Interviewer: One leucine on the target is touched by both antibody chains. What are we looking at?

Designer: It begins a helix in nitrogen regulatory protein P-II from Pseudorhizobium, and the binder is an antibody Fv. All structures here are model-generated, and the binding effects are predicted from them, not measured.

Interviewer: The target sequence is: MPPQALTRIMIMKKIEAVLPAFRIHEVAEVLRSAGIDDINMFDVTEFSCDGKHHRLAGAECCVDYRTAVRLEVVCEPLLIEAVKDVMAEALGCGQRNDEMLRISTLVRVVEI

The starting antibody is: VH: DVQLQESGPSLVKPSQTLSLTCSVTGDPVTNEIWSWIRKFPGNRLEYMGYVFSERISSYNPSLKSRISITRDTSKNQYYLDLNSVTTEDTATYYCANFYGTYWGQGTLVTVSA VL: DIVLTQSPATLSVTPGNSVSLSCRASQSVYSELHWYQQKSHESPRLLIKYADELESGIPSRFSGSGSGTDFTLSINSVETEDFGMYFCQQTGGDHATFGGGTKLEIK

Modelled complex:
Amino acid sequence: MPPQALTRIMIMKKIEAVLPAFRIHEVAEVLRSAGIDDINMFDVTEFSCDGKHHRLAGAECCVDYRTAVRLEVVCEPLLIEAVKDVMAEALGCGQRNDEMLRISTLVRVVEI
Amino acid sequence: DVQLQESGPSLVKPSQTLSLTCSVTGDPVTNEIWSWIRKFPGNRLEYMGYVFSERISSYNPSLKSRISITRDTSKNQYYLDLNSVTTEDTATYYCANFYGTYWGQGTLVTVSA
Amino acid sequence: DIVLTQSPATLSVTPGNSVSLSCRASQSVYSELHWYQQKSHESPRLLIKYADELESGIPSRFSGSGSGTDFTLSINSVETEDFGMYFCQQTGGDHATFGGGTKLEIK
């Protein structure tokens, strides 16, 4: 009888921010200088409603959209607070991290 | 070949600051995340915290008001400062990388009047 | 804090026999559970990472299992060099914690 595969659940943390494209090099440099080398970047369309002069599909909407980049860092759970602090520093905001950063738990099932 | 060595006083008086140095050889201090762990009499281990970069560290909540962990890239060292010590801080102090694959030999620090 | 409870506190064994050491977490740590050995006057040595991954250079008589809250370190055919303290550590929470340890001693 072959040994049964053991299912283990490994977790990681993902922290992400969406920022204007012109800031990517600056932010990536701060992250890299702090030792964060595995950075994923995705082109996105940022969608928001700001209460101003916008229309979408003929309906009244305070919609603003612009091209942006979603920057993602994946790390082990123990590192998330340090990575969060580095990202807040790189973004240069004096606001709370939860207003500009998204943190999620990635769950991966690994057969062994 | 990575090696870690703790240095600092073996005796500290209550209310003083305990300051320890970990000297890292065989790897730039910027290549890893570095930790301090201590072992109390009675074989209890406590994870004290780590240094992530020159500006960012993370600490055990029970120590947060009195601990500092920092690094110095020019000397290839990182440090533990523990303020306002009491006899309950008597322990063997270890430096180690974040993943626990490299450890120093440990240094016994006794807090006694 | 996530509390890790190790049992038994002391385990006496005759060399050549096999043993299992238990570590129970107060809440799920998924597979973020690691095992260390510490012999007298030595630094801790990582044995098993992520519940069941054998660290490079560790003899294959050591193995780990479990996930969530219940974890086991197994030593098949204990050798005299294996006596000492064994600690579990979790890294699944906001802050790492260690178990209280199991002393493995000769019977």

How do they meet?

Designer: I label heavy-chain residues HC and light-chain residues LC; unlabelled residues are the target's. Numbering is sequential along each chain, not a standard antibody scheme. That leucine is Leu78. The HC covers its helix through to Glu89, plus a patch around Ala34. The LC lies along the strand from Arg8 to Ile11 and reaches Glu76 and Pro77.

Interviewer: What does the first candidate, LC Ser31Asn + LC Ala96Leu, do?

Designer: It is less likely to bind, by the model. Originally, LC Ser31 in CDR-L1 hydrogen-bonds to the Ile9 backbone, and LC Ala96 in CDR-L3 rests against Leu78. Both replacements are larger and might crowd the interface, but the candidate has no reliable pose, so that is a guess. We keep the starting design.

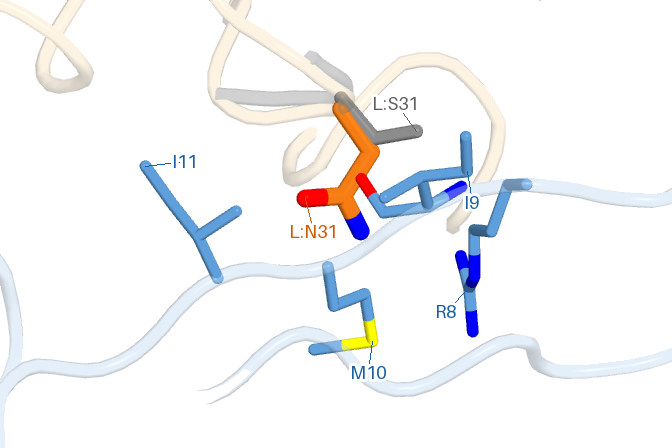
LC Ser31Asn, overlaid on the earlier pose near target Arg8 to Ile11, with the old side chain gray, the new one orange and target residues blue. Throughout, dashed lines are the polar contacts of just the one model drawn; a bond that most other predictions lack is treated as absent in the text.

Interviewer: And LC Tyr50Val?

Designer: The predicted effect is neutral, so the start remains the current lead. This CDR-L2 tyrosine lies against Met10 and hydrogen-bonds to Glu76, whereas valine only grazes Arg8. Those contacts appear dispensable in this setting.

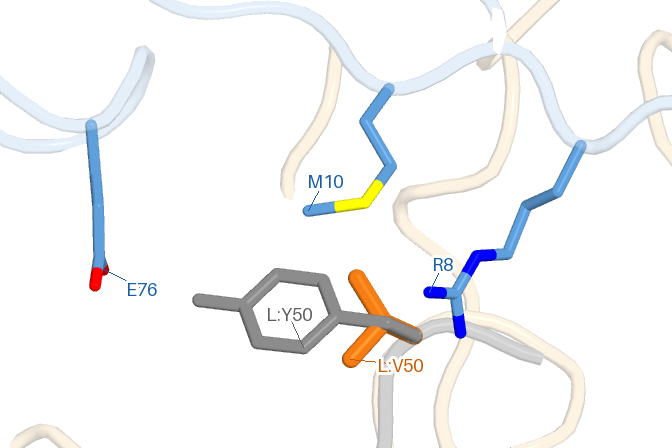
LC Tyr50Val with target Arg8, Met10 and Glu76.

Interviewer: What about HC Phe52Met + LC Tyr30Phe?

Designer: Predicted binding is about the same, and neither is kept. HC Phe52 in CDR-H2 sits among hydrophobic Ile36, Ala82, Val83 and Val86. Methionine only brushes Gly35 and Ile36, but HC Ile56 picks up Ala34 and Ile36, perhaps compensating. In CDR-L1, the phenylalanine keeps Ile11 and lets go of Ile9.

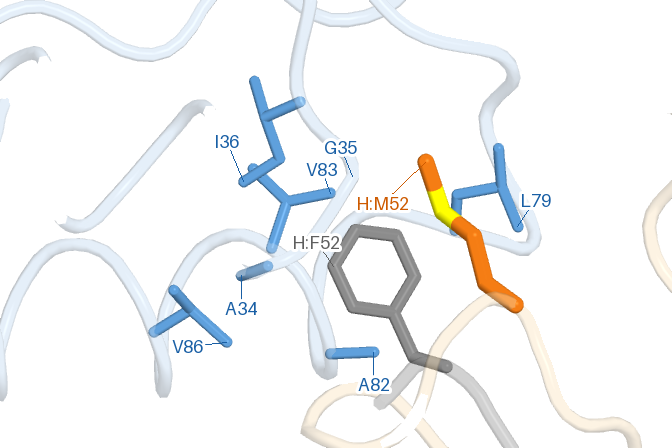
HC Phe52Met with target Ala34 to Ile36, Leu79, Ala82, Val83 and Val86.

Interviewer: How does LC Tyr30Val + LC Asp94Ser fare?

Designer: It is no more or less likely to bind, by the model, and the current lead stands. Valine also holds Ile11 without Ile9. In CDR-L3, the aspartate hardly reaches Leu78, while serine settles against Glu81. LC position 30 seems not to need a ring.

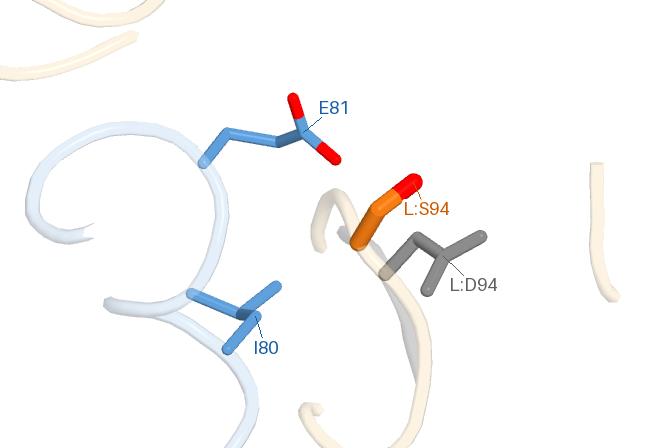
LC Asp94Ser with target Ile80 and Glu81.

Interviewer: What happens with LC Glu32Tyr?

Designer: The predicted effect is strongly positive, and this becomes the current lead. The CDR-L1 glutamate touches Ile11 and Pro77 but puts its negative charge near Glu76. Tyrosine keeps those contacts, lies against Glu76 and hydrogen-bonds to the Ile11 backbone. The gain plausibly combines relief of repulsion with a ring that can both pack and hydrogen-bond.

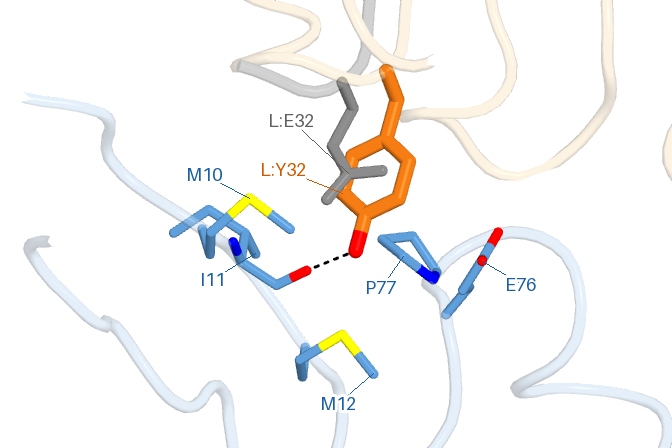
LC Glu32Tyr with target Met10 to Met12, Glu76 and Pro77.

Interviewer: And HC Ser53Phe + LC Tyr50Asp on that background?

Designer: Here the predicted effect is negative, so both are dropped. HC Ser53 in CDR-H2 sits against Ala34, whereas phenylalanine merely skims Glu89. The LC aspartate exchanges the tyrosine's packing and hydrogen bond with Glu76 for a hydrogen bond from its backbone to Arg8. Either lost contact could matter.

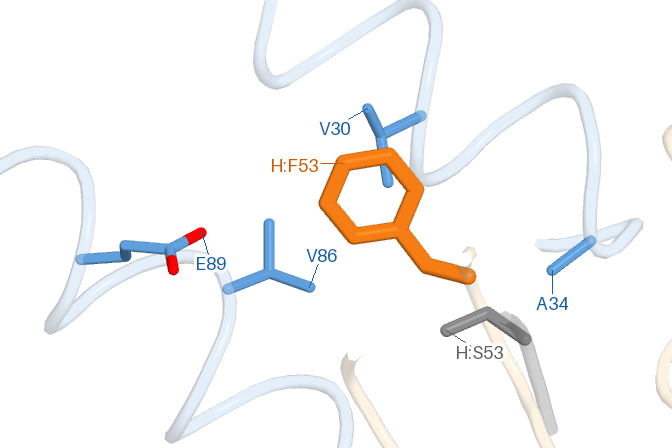
HC Ser53Phe with target Val30, Ala34, Val86 and Glu89.

Interviewer: What does HC Ser58Arg + LC Tyr30Asp give?

Designer: A design more likely to bind, by the model, and both carry forward. HC Ser58, beside CDR-H2, has no stable contact. Arginine stretches along Glu81 and Ala82 to form a salt bridge with Asp85, suiting this acidic helix face. LC Asp30 touches Ile11 as the tyrosine does. Elsewhere, HC Phe52 gains Leu31 and Ala34, while LC Ala96 leaves Leu78. The arginine is the likelier cause, but the pair cannot establish that.

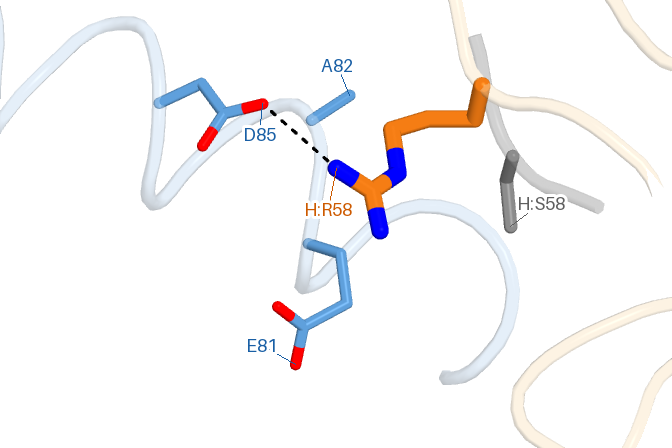
HC Ser58Arg with target Glu81, Ala82 and Asp85.

Interviewer: How about HC Glu32Gly + HC Arg55Ile?

Designer: The predicted effect is positive, making this the current lead. In CDR-H1, the glutamate only grazes Ser33, but glycine forms a backbone-to-backbone hydrogen bond with it, possibly because having no side chain allows a closer approach. In CDR-H2, isoleucine packs against Glu89 where arginine makes a salt bridge. Exposed salt bridges often contribute little, though I cannot divide the credit here.

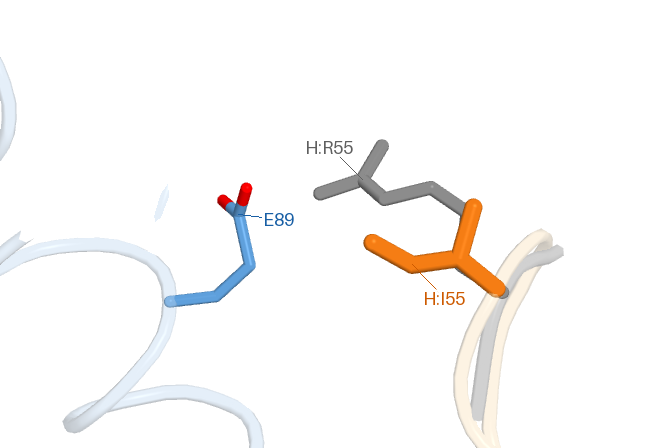
HC Arg55Ile with target Glu89.

Interviewer: What if two positions revert, with HC Arg58Ser + LC Tyr32Glu?

Designer: That candidate is far less likely to bind, by the model, and is discarded. Serine gives up the Asp85 salt bridge and the neighbouring packing. Glutamate loses Met10 and Ile11, including the backbone hydrogen bond, and puts negative charge back beside Glu76. This agrees with the earlier gain from tyrosine alone, but leaves the arginine's share unresolved.

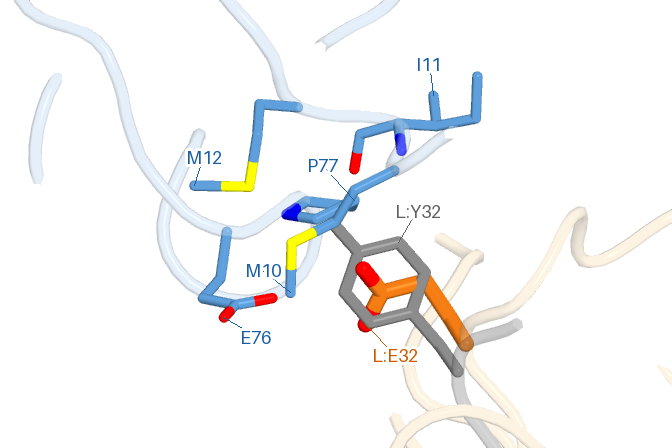
LC Tyr32Glu with target Met10 to Met12, Glu76 and Pro77.

Interviewer: And HC Ile55Met?

Designer: The predicted effect is negligible, so isoleucine stays. Methionine loses the packing against Glu89 and finds no lasting partner, while HC Phe52 picks up Val83. Touching Glu89 appears optional.

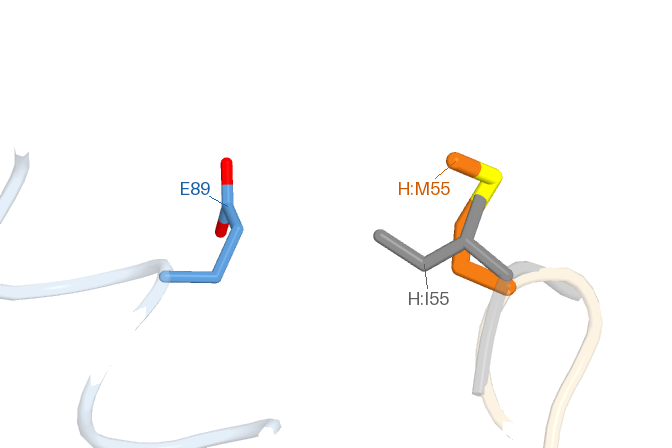
HC Ile55Met with target Glu89.

Interviewer: What comes of LC Asp30Asn + LC Gly92Asn?

Designer: The model rates it about as likely to bind as the current lead, which we keep. Asparagine at LC position 30 touches Ile11 as aspartate does, suggesting the charge is unimportant. At LC position 92 in CDR-L3, both glycine and asparagine only brush Pro77.

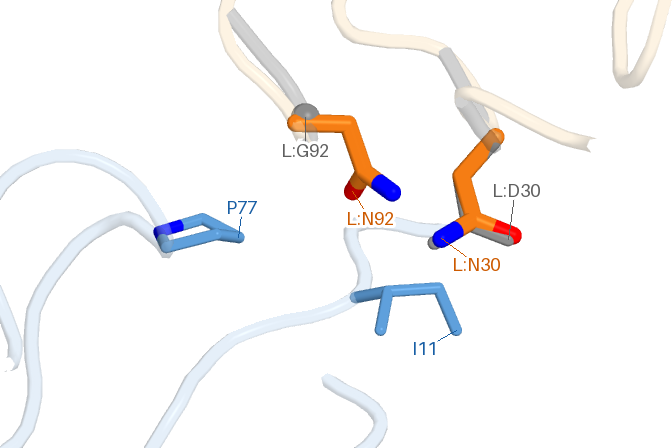
LC Asp30Asn + LC Gly92Asn with target Ile11 and Pro77.

Interviewer: Does LC Asp52Gly change anything?

Designer: Predicted binding holds level, and the mutation is not adopted. Glycine removes a CDR-L2 salt bridge to Arg8. However, LC Glu53 still pairs with that arginine and LC Tyr50 now leans against it, which may cover the loss.

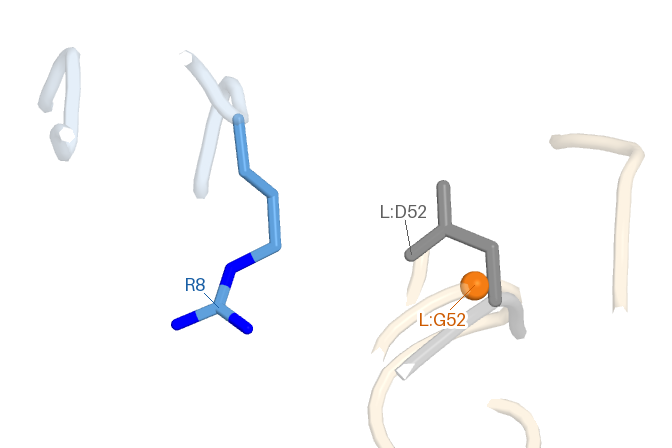
LC Asp52Gly with target Arg8.

Interviewer: What about HC Phe52Ile + LC Tyr50Ile?

Designer: The predicted effect is strongly negative, and the current lead stays. HC Phe52 spans Leu31, Ala34, Ile36, Leu79, Ala82 and Val86; isoleucine retains only Ala34. The LC isoleucine loses Met10 and Glu76. Neighbours shift too: HC Tyr50 leaves Leu79, LC Tyr32 leaves Met10, and HC Arg58 nears the like-charged Arg96. Removing a ring from each chain may unsettle the whole fit.

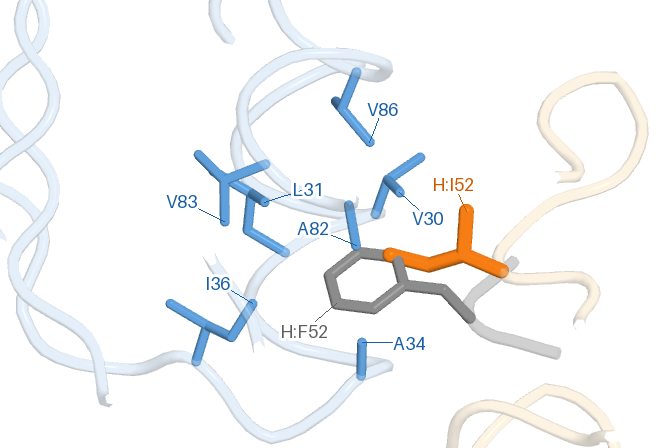
HC Phe52Ile with target Val30, Leu31, Ala34, Ile36, Ala82, Val83 and Val86.

Interviewer: And LC Tyr32Thr + LC Gly93Gln?

Designer: By the model, it is much less likely to bind, so neither is retained. Threonine reaches only Pro77, losing Met10, Glu76 and Ile11 with its backbone hydrogen bond. In CDR-L3, glutamine skims Pro77 and Leu78 just as glycine does. I suspect the missing tyrosine, which would mean that avoiding negative charge there is not enough.

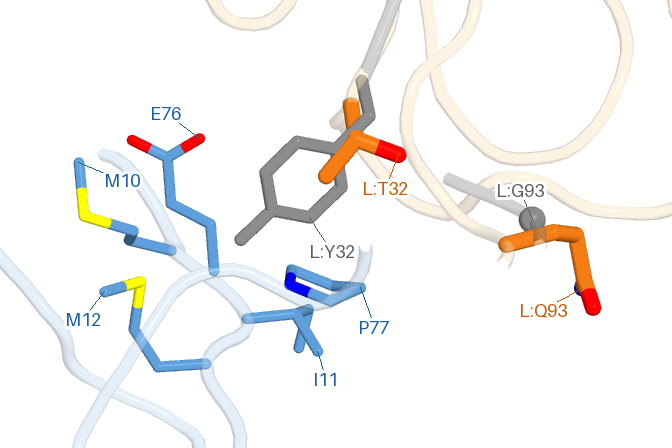
LC Tyr32Thr + LC Gly93Gln with target Met10 to Met12, Glu76 and Pro77.

Interviewer: How does HC Phe52Leu do alone?

Designer: Its predicted effect is roughly nil, and phenylalanine stays. Leucine keeps only Ala34 from the ring's broad footprint, while HC Ile56 regains Val86. The contacts don't explain why so much can go at so little cost.

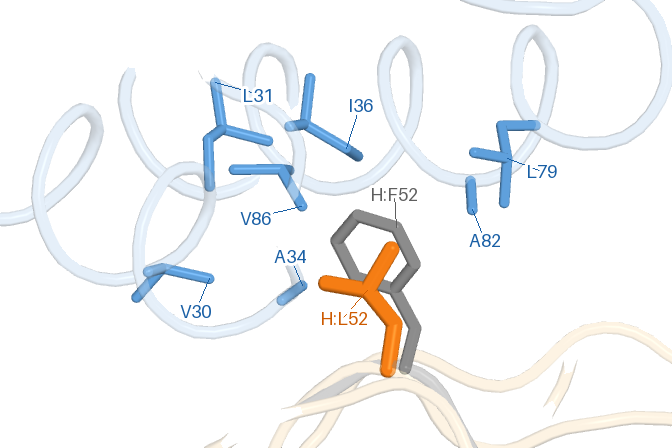
HC Phe52Leu with target Val30, Leu31, Ala34, Ile36, Leu79, Ala82 and Val86.

Interviewer: And HC Phe52Val + LC Tyr50Leu?

Designer: This pair is less likely to bind, by the model, and is set aside. Valine only grazes Val30, Ala34 and Ala82. The LC leucine trades Met10 and Glu76 for a hydrogen bond from its backbone to Arg8, and LC Tyr32 loses Met10. Each position tolerates a substitution alone, so the cost could come from losing both rings or from these particular replacements.

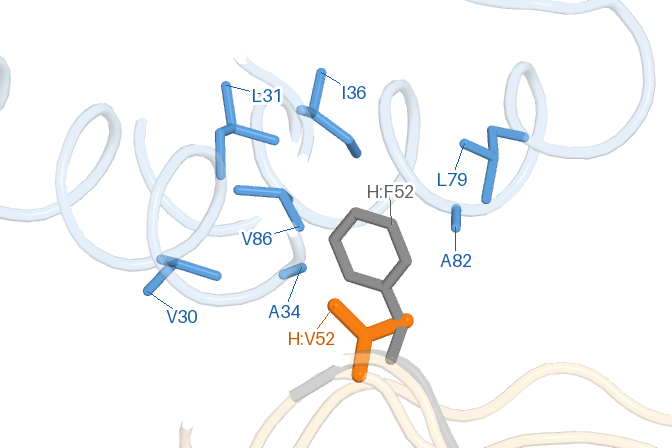
HC Phe52Val with target Val30, Leu31, Ala34, Ile36, Leu79, Ala82 and Val86.

Interviewer: What does HC Thr30Ser + HC Phe52Tyr do?

Designer: It has a large negative predicted effect, leaving the current lead in place. Serine loses the threonine's faint contact with Ser33. Tyrosine still packs along the Leu79 to Val86 stretch but leaves Leu31 and Ala34. CDR-H1 also loses the HC Gly32 hydrogen bond to Ser33 and the HC Ile33 contact with Ala34. A hydroxyl may fit this hydrophobic patch poorly, although the serine could also disturb the loop.

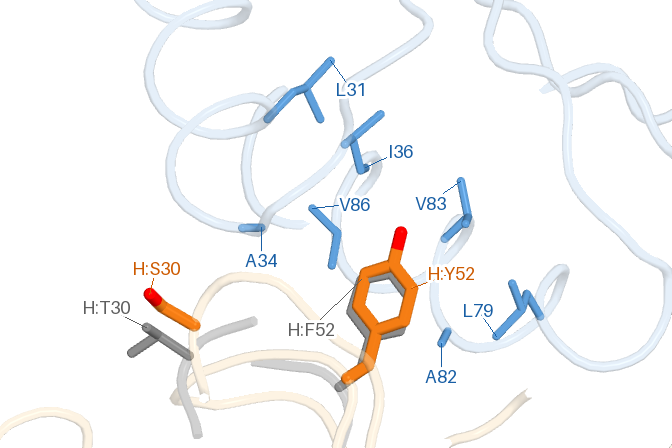
HC Thr30Ser + HC Phe52Tyr with target Leu31, Ala34, Ile36, Leu79, Ala82, Val83 and Val86.

Interviewer: Which design comes out best overall?

Designer: The one carrying HC Glu32Gly + HC Arg55Ile + HC Ser58Arg + LC Tyr30Asp + LC Glu32Tyr. It is far more likely to bind than the start, by the model, though confidence in its interface is moderate.

Its sequence is: VH: DVQLQESGPSLVKPSQTLSLTCSVTGDPVTNGIWSWIRKFPGNRLEYMGYVFSEIISRYNPSLKSRISITRDTSKNQYYLDLNSVTTEDTATYYCANFYGTYWGQGTLVTVSA VL: DIVLTQSPATLSVTPGNSVSLSCRASQSVDSYLHWYQQKSHESPRLLIKYADELESGIPSRFSGSGSGTDFTLSINSVETEDFGMYFCQQTGGDHATFGGGTKLEIK

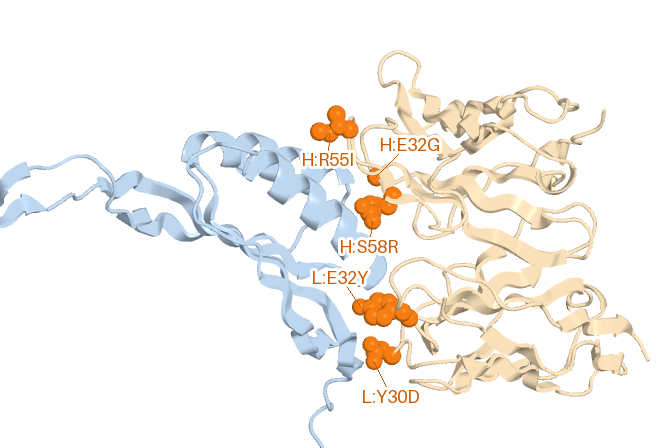
The final complex, with the target pale blue, the binder pale orange and side chains that differ from the start as orange spheres.

Interviewer: So what does this target want from a binder?

Designer: Most clearly, the predictions favor tyrosine at LC position 32, packing among Met10, Ile11, Glu76 and Pro77 and hydrogen-bonding to the Ile11 backbone. With less certainty, since they arrive in pairs, they favor arginine at HC position 58 facing Asp85, and glycine at HC position 32 meeting the Ser33 backbone.

The hydrophobic patch between the helices suits phenylalanine or leucine at HC position 52. HC Ile33, HC Tyr50, HC Phe98 and LC Thr91 cover the Leu78 and Leu79 region, though no candidate varies them. LC position 30, HC position 55 and the LC Asp52 salt bridge look forgiving.

The predictions argue against glutamate or a short side chain at LC position 32, and against replacing the HC Phe52 and LC Tyr50 rings together. More tentatively, they disfavor tyrosine at HC position 52 and enlarging both LC Ser31 and LC Ala96.